# Fitting a nanobody to the strands of a DUF1830 protein

How does a binder grip a surface where greasy and charged side chains sit side by side? Hydrophobic groups favor burial, while charges and backbone groups need polar partners to replace the water they lose. Our target, a DUF1830 domain-containing protein from Pleurocapsales, poses this problem along its strands.

Target sequence: MPLNEQVVIDQTVNNMLCYYVNSTSKTQLIQVTDDLKVYWKKIVFPQQRILFEAVPEFKLEIQNNQPENIRVTKTILCQKLKVN

Starting nanobody: QVQLVESGGGLVQAGGSLRLSCAASGFTVRNYLNGWYRQAPGKEREFVAAISSGSVNTYYADSVKGRFTISRDNAKNTVYLQMNSLKPEDTAVYYCAVSHVGLTDRQEDVDYWGQGTQVTVSS

Predicted structure:
């Protein structure tokens, strides 16, 4: 999302800094969702680390990287990924 | 237009300190995840530090933890990197970075980069 476009940031949202690492040997597709919409998706290579912000109630969903047979392999509550 | 301008680099002896600044225009830094990366000659750009939007949560690469401090001055729309106890291996071009999604140890998730500022640490 371009930074100079009109972007509304909801200051009532309790964002926290989260950390995830793909500790597997396989490429993963991850996404952050609140069960109503997907906020973003990212391909994460083996051993790649990502710092991101999320609301505690959001979920990080991990999918296999096979577009013809997409399957969620793990779901993690973002609260459990909070740094510190 | 969006612009990030780093300053504060230079030549410093090992054990010394420098403070880098990243002044932003065209957007408000407080609303995004901000970070610093560095690139030594012949090496890939690597993550250094990040500071959360709207809060004081920070995260550091292991190689700089305890020596570097990232901070933000919202009134000046500026992000800082205080670098203490500098070592020759800290020699690199330092880049500030902004993201609305996340910051990885790979550079492709960054929305905007600064132009970089050279830090050279001599023995």
């Amino acid at each position: 999302m371009p930074l100079n476009e009109q972007v509304v940031i909801d200051q009532t949202v309790n964002n926290m800094l989260c950390y995830y690492v793909n500790s597997t040997s396989k490429t993963q597709l991850i996404q952050v969702t609140d069960d109503l919409k997907v906020y973003w998706k990212k391909i994460v290579f083996p051993q790649q680390r990502i710092l991101f912000e999320a609301v505690p109630e959001f979920k990080l969903e991990i999918q296999n990287n096979q577009p013809e047979n997409i399957r969620v392999t793990k779901t993690i509550l973002c609260q459990k990924l909070k740094v510190n | 237009q969006v612009q990030l301008v780093e300053s504060g680099g230079g030549l410093v002896q090992a054990g010394g300190s420098l403070r880098l600044s990243c002044a932003a225009s065209g957007f408000t830094v407080r609303n995004y995840l901000n970070g610093w990366y560095r690139q030594a000659p012949g090496k890939e750009r690597e993550f250094v530090a990040a500071i959360s939007s709207g809060s004081v949560n920070t995260y550091y690469a292991d190689s700089v933890k305890g020596r570097f401090t990232i901070s933000r001055d919202n009134a000046k729309n500026t992000v800082y990197l205080q670098m203490n106890s500098l070592k020759p291996e800290d020699t690199a071009v330092y880049y500030c970075a902004v993201s609305h999604v996340g910051l990885t140890d790979r550079q492709e998730d960054v929305d905007y980069w600064g132009q970089g500022t050279q830090v050279t640490v001599s023995s």

Numbering runs sequentially along each chain, without an antibody scheme. All structures and outcomes here come from computational predictions of the interface, not from measurements.

At the start, the binder's framework F47 rests on target L51, its CDR2 reaches target L17, Y19, E53 and V83, and its CDR3 covers target residues from W40 to L51. Every edit is to the binder, and each variant is compared with the working design, the best so far.

## V101N and T104G

Q: In CDR3, V101 rests on target W40, and T104 on target K42, R49 and I50. How do V101N and T104G affect predicted binding?

A: Positively, by a large margin. N101 still meets W40, while G104 only grazes R49 and I50. Binder D105 now packs against target R49 and hydrogen-bonds to its backbone, and binder T58 gains a backbone hydrogen bond to target N84, though binder D109 loses its packing on target K42. Glycine may let the loop settle closer, but neither edit is tested alone. Both enter the working design.

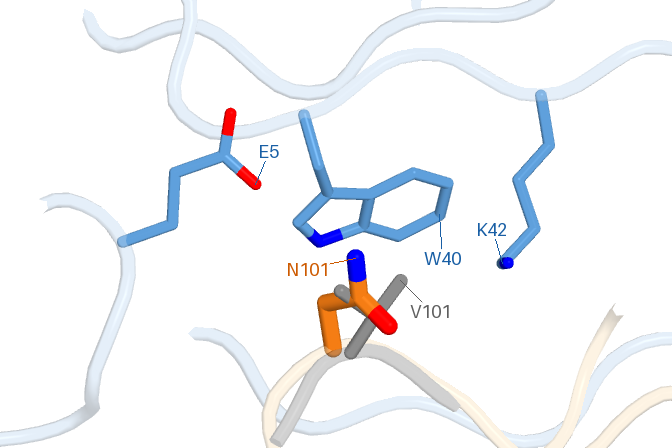
V101N near target W40 and K42, with the old side chain gray, the new one orange and target residues blue. These views use one predicted model apiece and draw its polar contacts as dashes; the description keeps to bonds found in a majority of the models.

## N34A

Q: N34, in CDR1, has no steady contact with the target. Say we introduce N34A: is the prediction a gain, a loss or no real change?

A: No real change. The pose shifts, but alanine finds no steady partner either, so this side chain seems to contribute little directly. We keep N34.

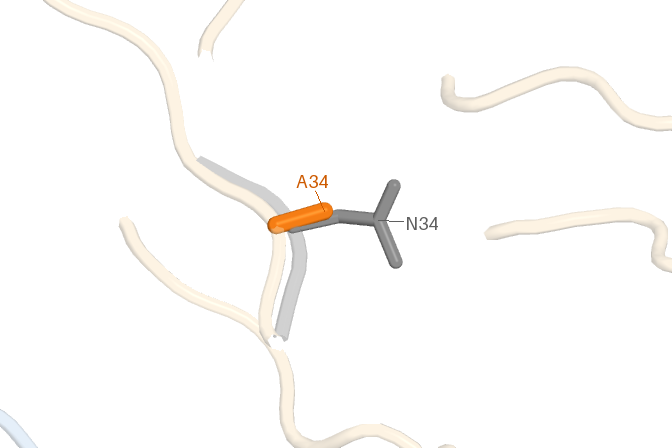
N34A, with no target residue close enough to be drawn.

## Y59S and N101D

Q: Y59, in CDR2, lies against target Y19, L51 and V83, and N101 against target W40. Is the Y59S, N101D variant predicted to be the better binder?

A: No, predicted far worse, with no reliable placement on the target. Serine removes a ring from a hydrophobic patch, and aspartate puts a charge where the loop meets tryptophan. Either could be costly, and neither is kept.

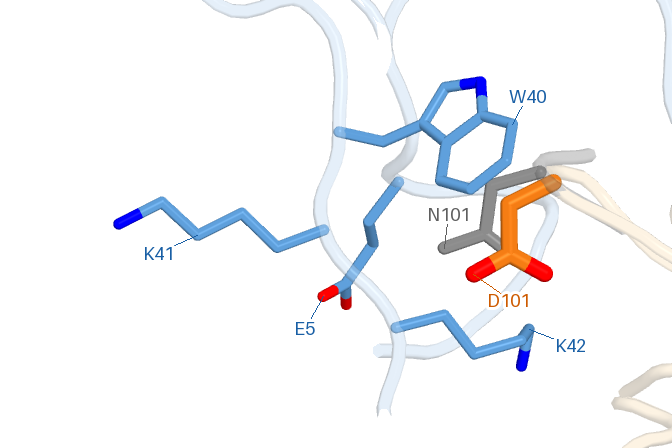
N101D near target E5, W40, K41 and K42.

## Y59E and Y112H

Q: Y59 covers target Y19, L51 and V83, while Y112 in CDR3 only brushes target M1. Are Y59E and Y112H expected to help or hurt?

A: They hurt badly, and the model cannot settle on a bound arrangement. A carboxylate is a poor match for a greasy patch, making Y59E the likelier cause, although Y112H may contribute. Both tyrosines stay.

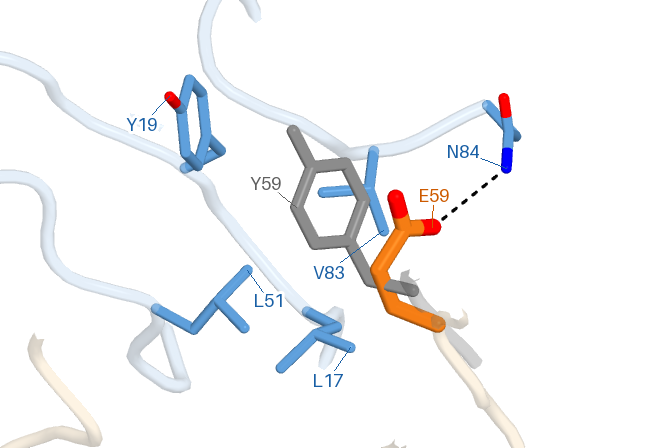
Y59E near target L17, Y19, L51 and V83.

## G102L

Q: G102, in CDR3, makes only glancing contact with target I50, L51 and F52. Evaluate G102L: is it modelled as a better, worse or equivalent binder?

A: A better binder. Leucine packs against target W40, K42 and F52, and binder D109 gains a hydrogen bond to target Q48. The new side chain probably fills space that glycine leaves empty, covering two aromatic rings and the hydrocarbon stem of a lysine. G102L joins the working design.

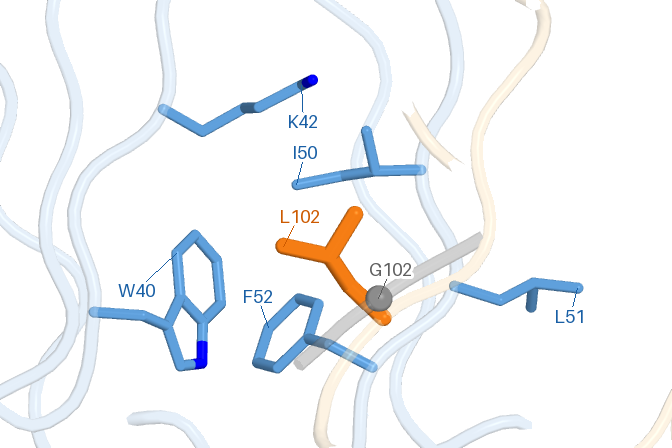
G102L among target W40, K42, I50 and F52.

## N101T and L102Y

Q: N101 now touches target W40 and shares a backbone hydrogen bond with target E53; L102 meets target W40, K42 and F52. With N101T and L102Y, is predicted binding stronger or weaker?

A: Stronger. T101 stays on W40, and Y102 adds target I50 to leucine's partners. Hydrogen bonds are lost between binder 101 and target E53, binder N57 and target L17, binder D105 and target R49 (backbone to backbone), and binder D109 and target Q48. Fuller packing by the ring may outweigh them, though threonine could share the credit. Both edits are carried forward.

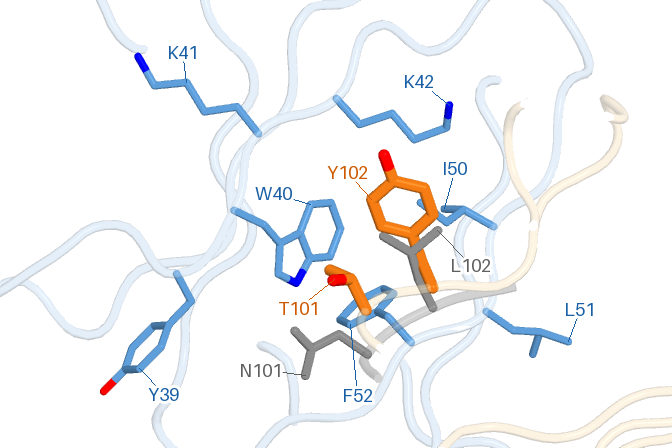
L102Y and N101T beside target W40, K42, I50 and F52.

## Y102L and L103I

Q: Y102 contacts target W40, K42, I50 and F52, and its CDR3 neighbor L103 pairs its backbone with target L51. What do Y102L and L103I do to predicted binding?

A: They weaken it greatly. I103 preserves the backbone bond, but L102 does not reach I50. New contacts from binder F27 and Y32 to target L3 fail to compensate. Losing the ring plausibly matters, and isoleucine's branch near the backbone may also fit poorly. The working design stands.

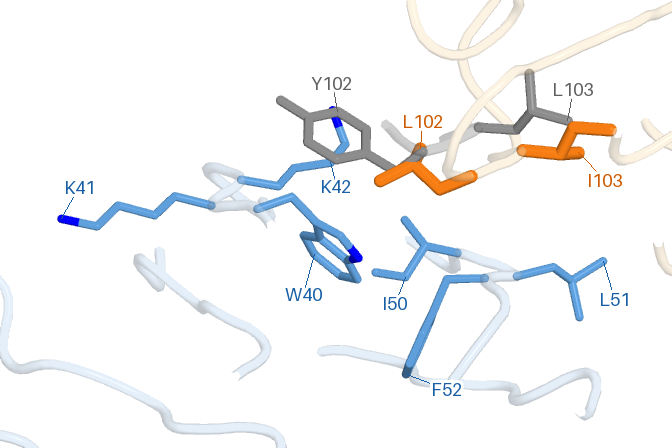
Y102L and L103I near target W40, K42, I50, L51 and F52.

## Y102K

Q: Suppose Y102, with those same four partners, is edited alone to give Y102K. Do we expect a gain, a loss or no real change?

A: A large loss. Lysine reaches target W40, K42 and I50 but misses F52, and binder D109 loses its salt bridge to target K42, while a few contacts form elsewhere. A flexible chain probably cannot replace the flat ring, and its positive charge is unwelcome beside K42. Tyrosine stays.

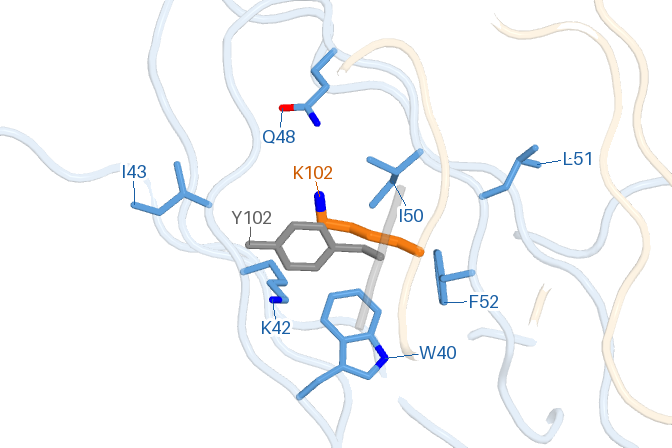
Y102K among target W40, K42, I50 and F52.

## S52D

Q: S52, in CDR2, just grazes target E53. Is the S52D variant predicted to bind better?

A: No, predicted comparable. Aspartate packs against target L17 and E53, but brings its negative charge close to the glutamate's. Added contact and repulsion may roughly cancel. We keep S52.

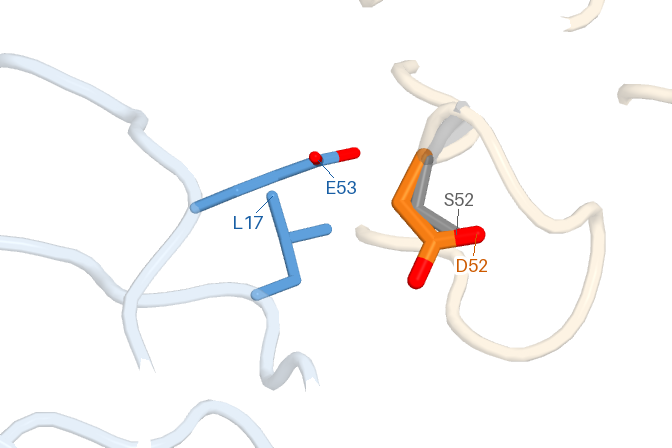
S52D beside target L17 and E53.

## L33I and L103I

Q: L33, in CDR1, lightly touches target L17, L51, F52 and E53, and L103 bonds to the backbone of target L51. Do L33I and L103I help or hurt in the prediction?

A: They hurt. Yet I33 packs on E53, I103 adds packing on L51 to its backbone bond, and binder N57, D105 and D109 regain hydrogen bonds. The contacts do not explain the decline, and both leucines stay.

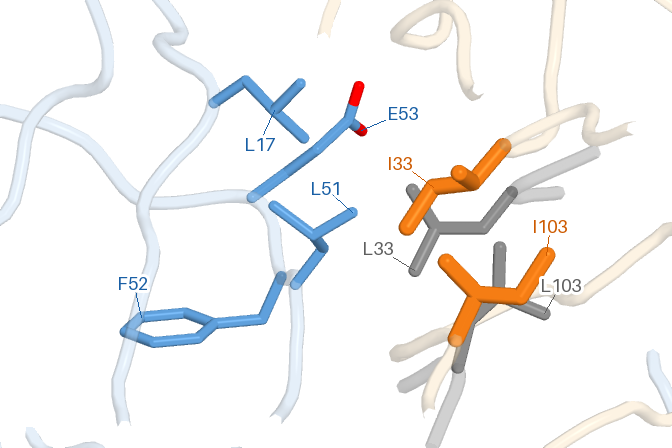
L33I and L103I near target L17, L51, F52 and E53.

## Y102R and D105R

Q: Y102 sits among target W40, K42, I50 and F52. D105, also in CDR3, holds target R49 through a salt bridge, packing and a hydrogen bond to its backbone. Is Y102R with D105R computed to be better, worse or equivalent?

A: Far worse, and no trustworthy complex emerges. The edits bring positive charges toward K42 and R49 while removing a ring and an acidic partner. Repulsion is a reasonable inference, though we cannot divide the blame. Neither is kept.

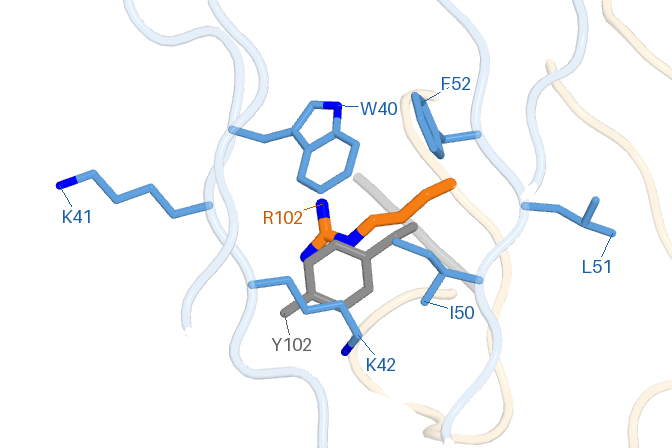
Y102R near target W40, K42, I50 and F52.

## Y59N and D105Y

Q: Y59 rests on target Y19, L51 and V83, and D105 pairs with target R49. Pick the word for predicted binding with Y59N and D105Y: stronger or weaker?

A: Much weaker, again without a dependable pose. Asparagine offers little hydrophobic surface, and tyrosine cannot form a salt bridge, so two separate footholds are probably weakened together. The working design is unchanged.

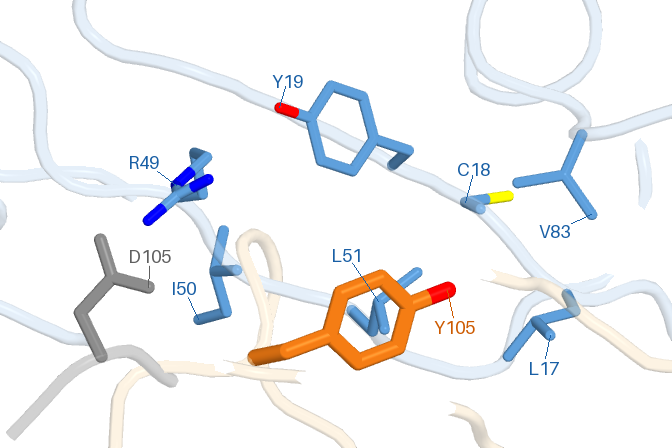
D105Y, laid onto the earlier design's pose, near target Y19, R49, I50 and L51.

## L33P and T101N

Q: L33 skims target L17, L51, F52 and E53, while T101 lies on target W40. How is modelled binding affected by L33P and T101N?

A: Very negatively. P33 packs on E53 and N101 keeps W40, but binder Y102 loses target I50, and binder V2, F27 and Y32 pick up target L3. Asparagine served at 101 in earlier working designs, which casts suspicion on proline's backbone constraint, although threonine may matter beside Y102. Neither edit is kept.

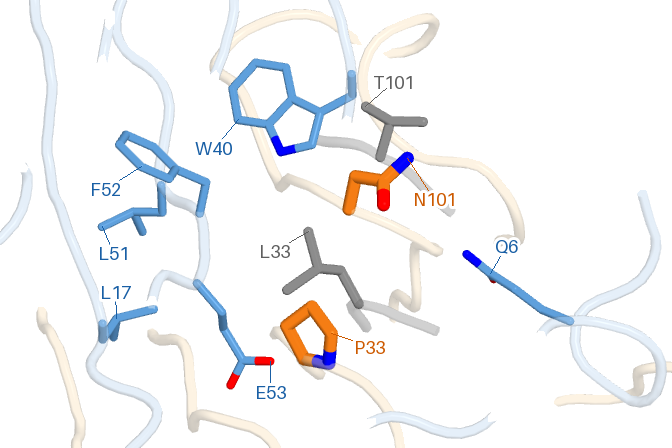
T101N and L33P near target L17, W40, F52 and E53.

## S53R

Q: Binder S53, in CDR2, hydrogen-bonds to target E53 through both backbone and side chain. Say we make S53R: a predicted gain, loss or no real change?

A: No real change. Arginine keeps the backbone bond, packs against E53 and forms a salt bridge with it. The cost of desolvating and ordering a long charged side chain may leave it no better than serine, which stays.

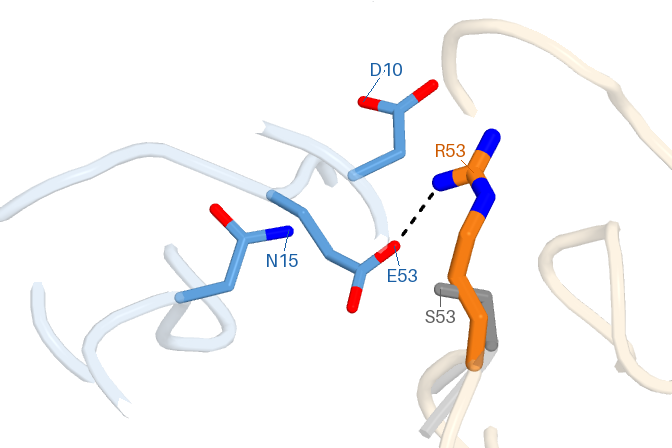
S53R near target D10, N15 and E53.

## A50L and N57R

Q: In CDR2, A50 hardly reaches target L51, and N57 rests on target L17. Does the prediction make A50L with N57R the better binder?

A: No, far worse. L50 packs on target L17 and L51, and binder D105 and D109 gain hydrogen bonds. R57 keeps L17 but comes close to the like charge of target K82. That repulsion, or crowding by leucine, may outweigh the gains. We keep A50 and N57.

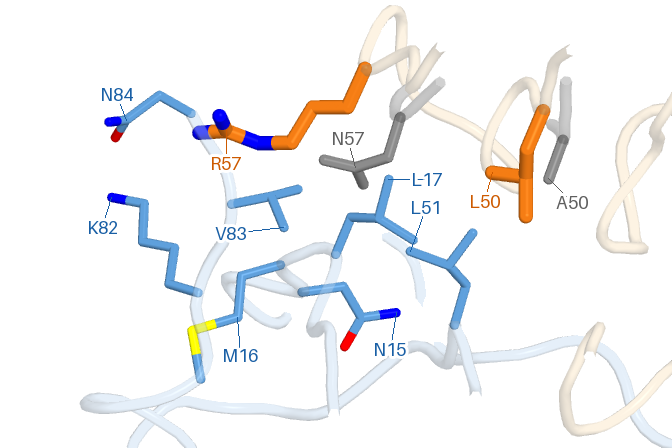
N57R and A50L near target L17, L51 and K82.

## Y59V and L103I

Q: Y59 spans target Y19, L51 and V83, and L103 pairs with the backbone of target L51. Should we expect Y59V and L103I to help or hurt?

A: They hurt greatly. V59 touches target L17, L51 and V83 but not Y19. I103 keeps the backbone bond, and binder D105 and D109 gain hydrogen bonds. Valine may be hydrophobic enough yet too short, though L103I clouds the reading, since every variant carrying it has fared worse. Neither is adopted.

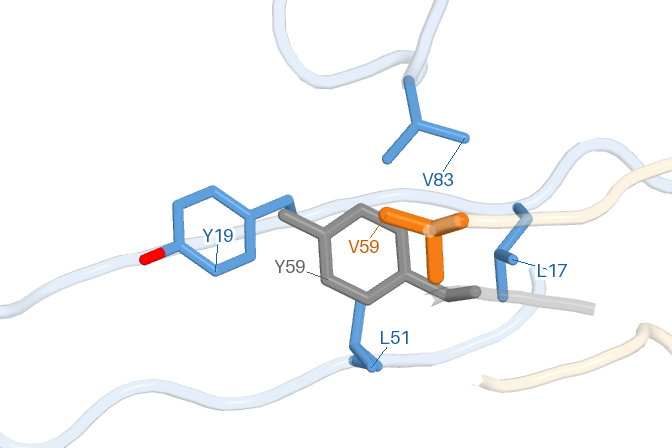
Y59V beside target L17, Y19, L51 and V83.

## L33Y

Q: L33 has only slight contact with target L17, L51, F52 and E53. Evaluate L33Y alone: is the predicted binder better, worse or equivalent?

A: Far worse, with no reliable docking. A large, rigid ring may not fit here, so light contact need not mean spare room. Leucine stays.

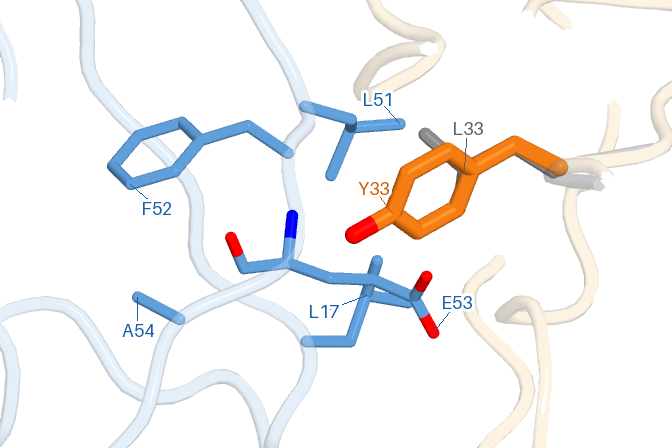
L33Y, laid onto the earlier design's pose, near target L17, L51, F52 and E53.

## R30L and G54F

Q: R30, in CDR1, brushes target N4, V8 and Q11, and G54, in CDR2, brushes target Q11 and E53. With R30L and G54F, is computed binding stronger or weaker?

A: Neither; about equal. L30 has no steady partner, and F54 only grazes V8. Hydrophobic groups at this rim apparently find little to bury against. The working design stands.

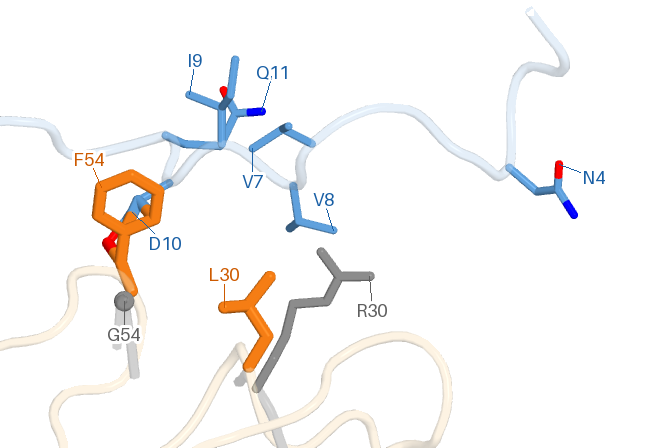
R30L and G54F near target N4, V8 and Q11.

## Y59S

Q: Y59 packs against target Y19, L51 and V83. How does Y59S on its own affect predicted binding?

A: Negatively, and by a lot. Serine makes only faint contact with target L17, L51 and V83. With no second edit involved, the loss belongs to this position and probably reflects the missing ring, consistent with the other Y59 variants. Tyrosine stays.

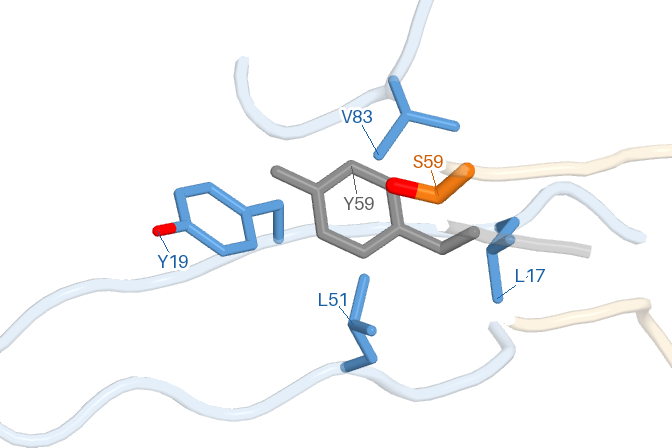
Y59S beside target L17, Y19, L51 and V83.

## What this target wants

The best design differs from the start by V101T, G102Y and T104G. It is predicted to bind far better, with a confidently modelled interface.

Final sequence: QVQLVESGGGLVQAGGSLRLSCAASGFTVRNYLNGWYRQAPGKEREFVAAISSGSVNTYYADSVKGRFTISRDNAKNTVYLQMNSLKPEDTAVYYCAVSHTYLGDRQEDVDYWGQGTQVTVSS

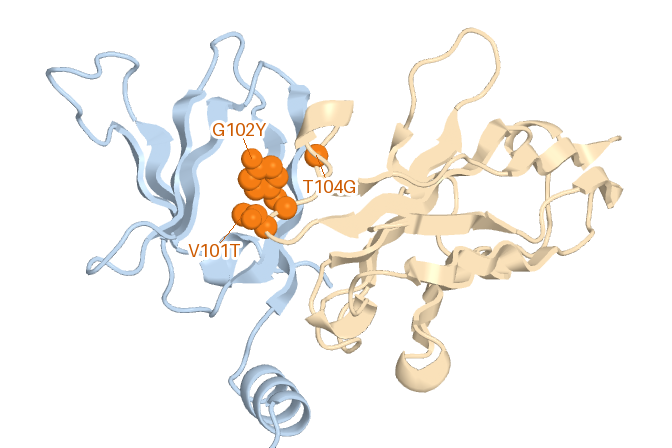
The final complex, with the target pale blue, the binder pale orange and side chains that differ from the start shown as orange spheres.

The predictions favor two binder tyrosines: Y59 over target Y19, L51 and V83, and Y102 among target W40, K42, I50 and F52. Around Y102 they favor threonine at 101 against target W40, leucine at 103 pairing its backbone with target L51, and glycine at 104, although none of these three is tested alone.

Binder acids meet the target's bases, D105 with R49 and D109 with K42. Completing the interface, binder F47 rests on target L51, N57 on target L17, and R106 on target F45 and Q48, while binder S53 hydrogen-bonds to target E53.

The predictions disfavor smaller or charged replacements for either tyrosine, and a bulky ring at binder 33. With less certainty, because the edits come in pairs, they also disfavor removing the acid at 105, isoleucine at 103, proline at 33, and leucine at 50 together with arginine at 57 near target K82. An extra salt bridge to target E53 or more grease at the rim brings no predicted benefit, so favor side chains that fill the hydrophobic patches while preserving the backbone and charge pairings.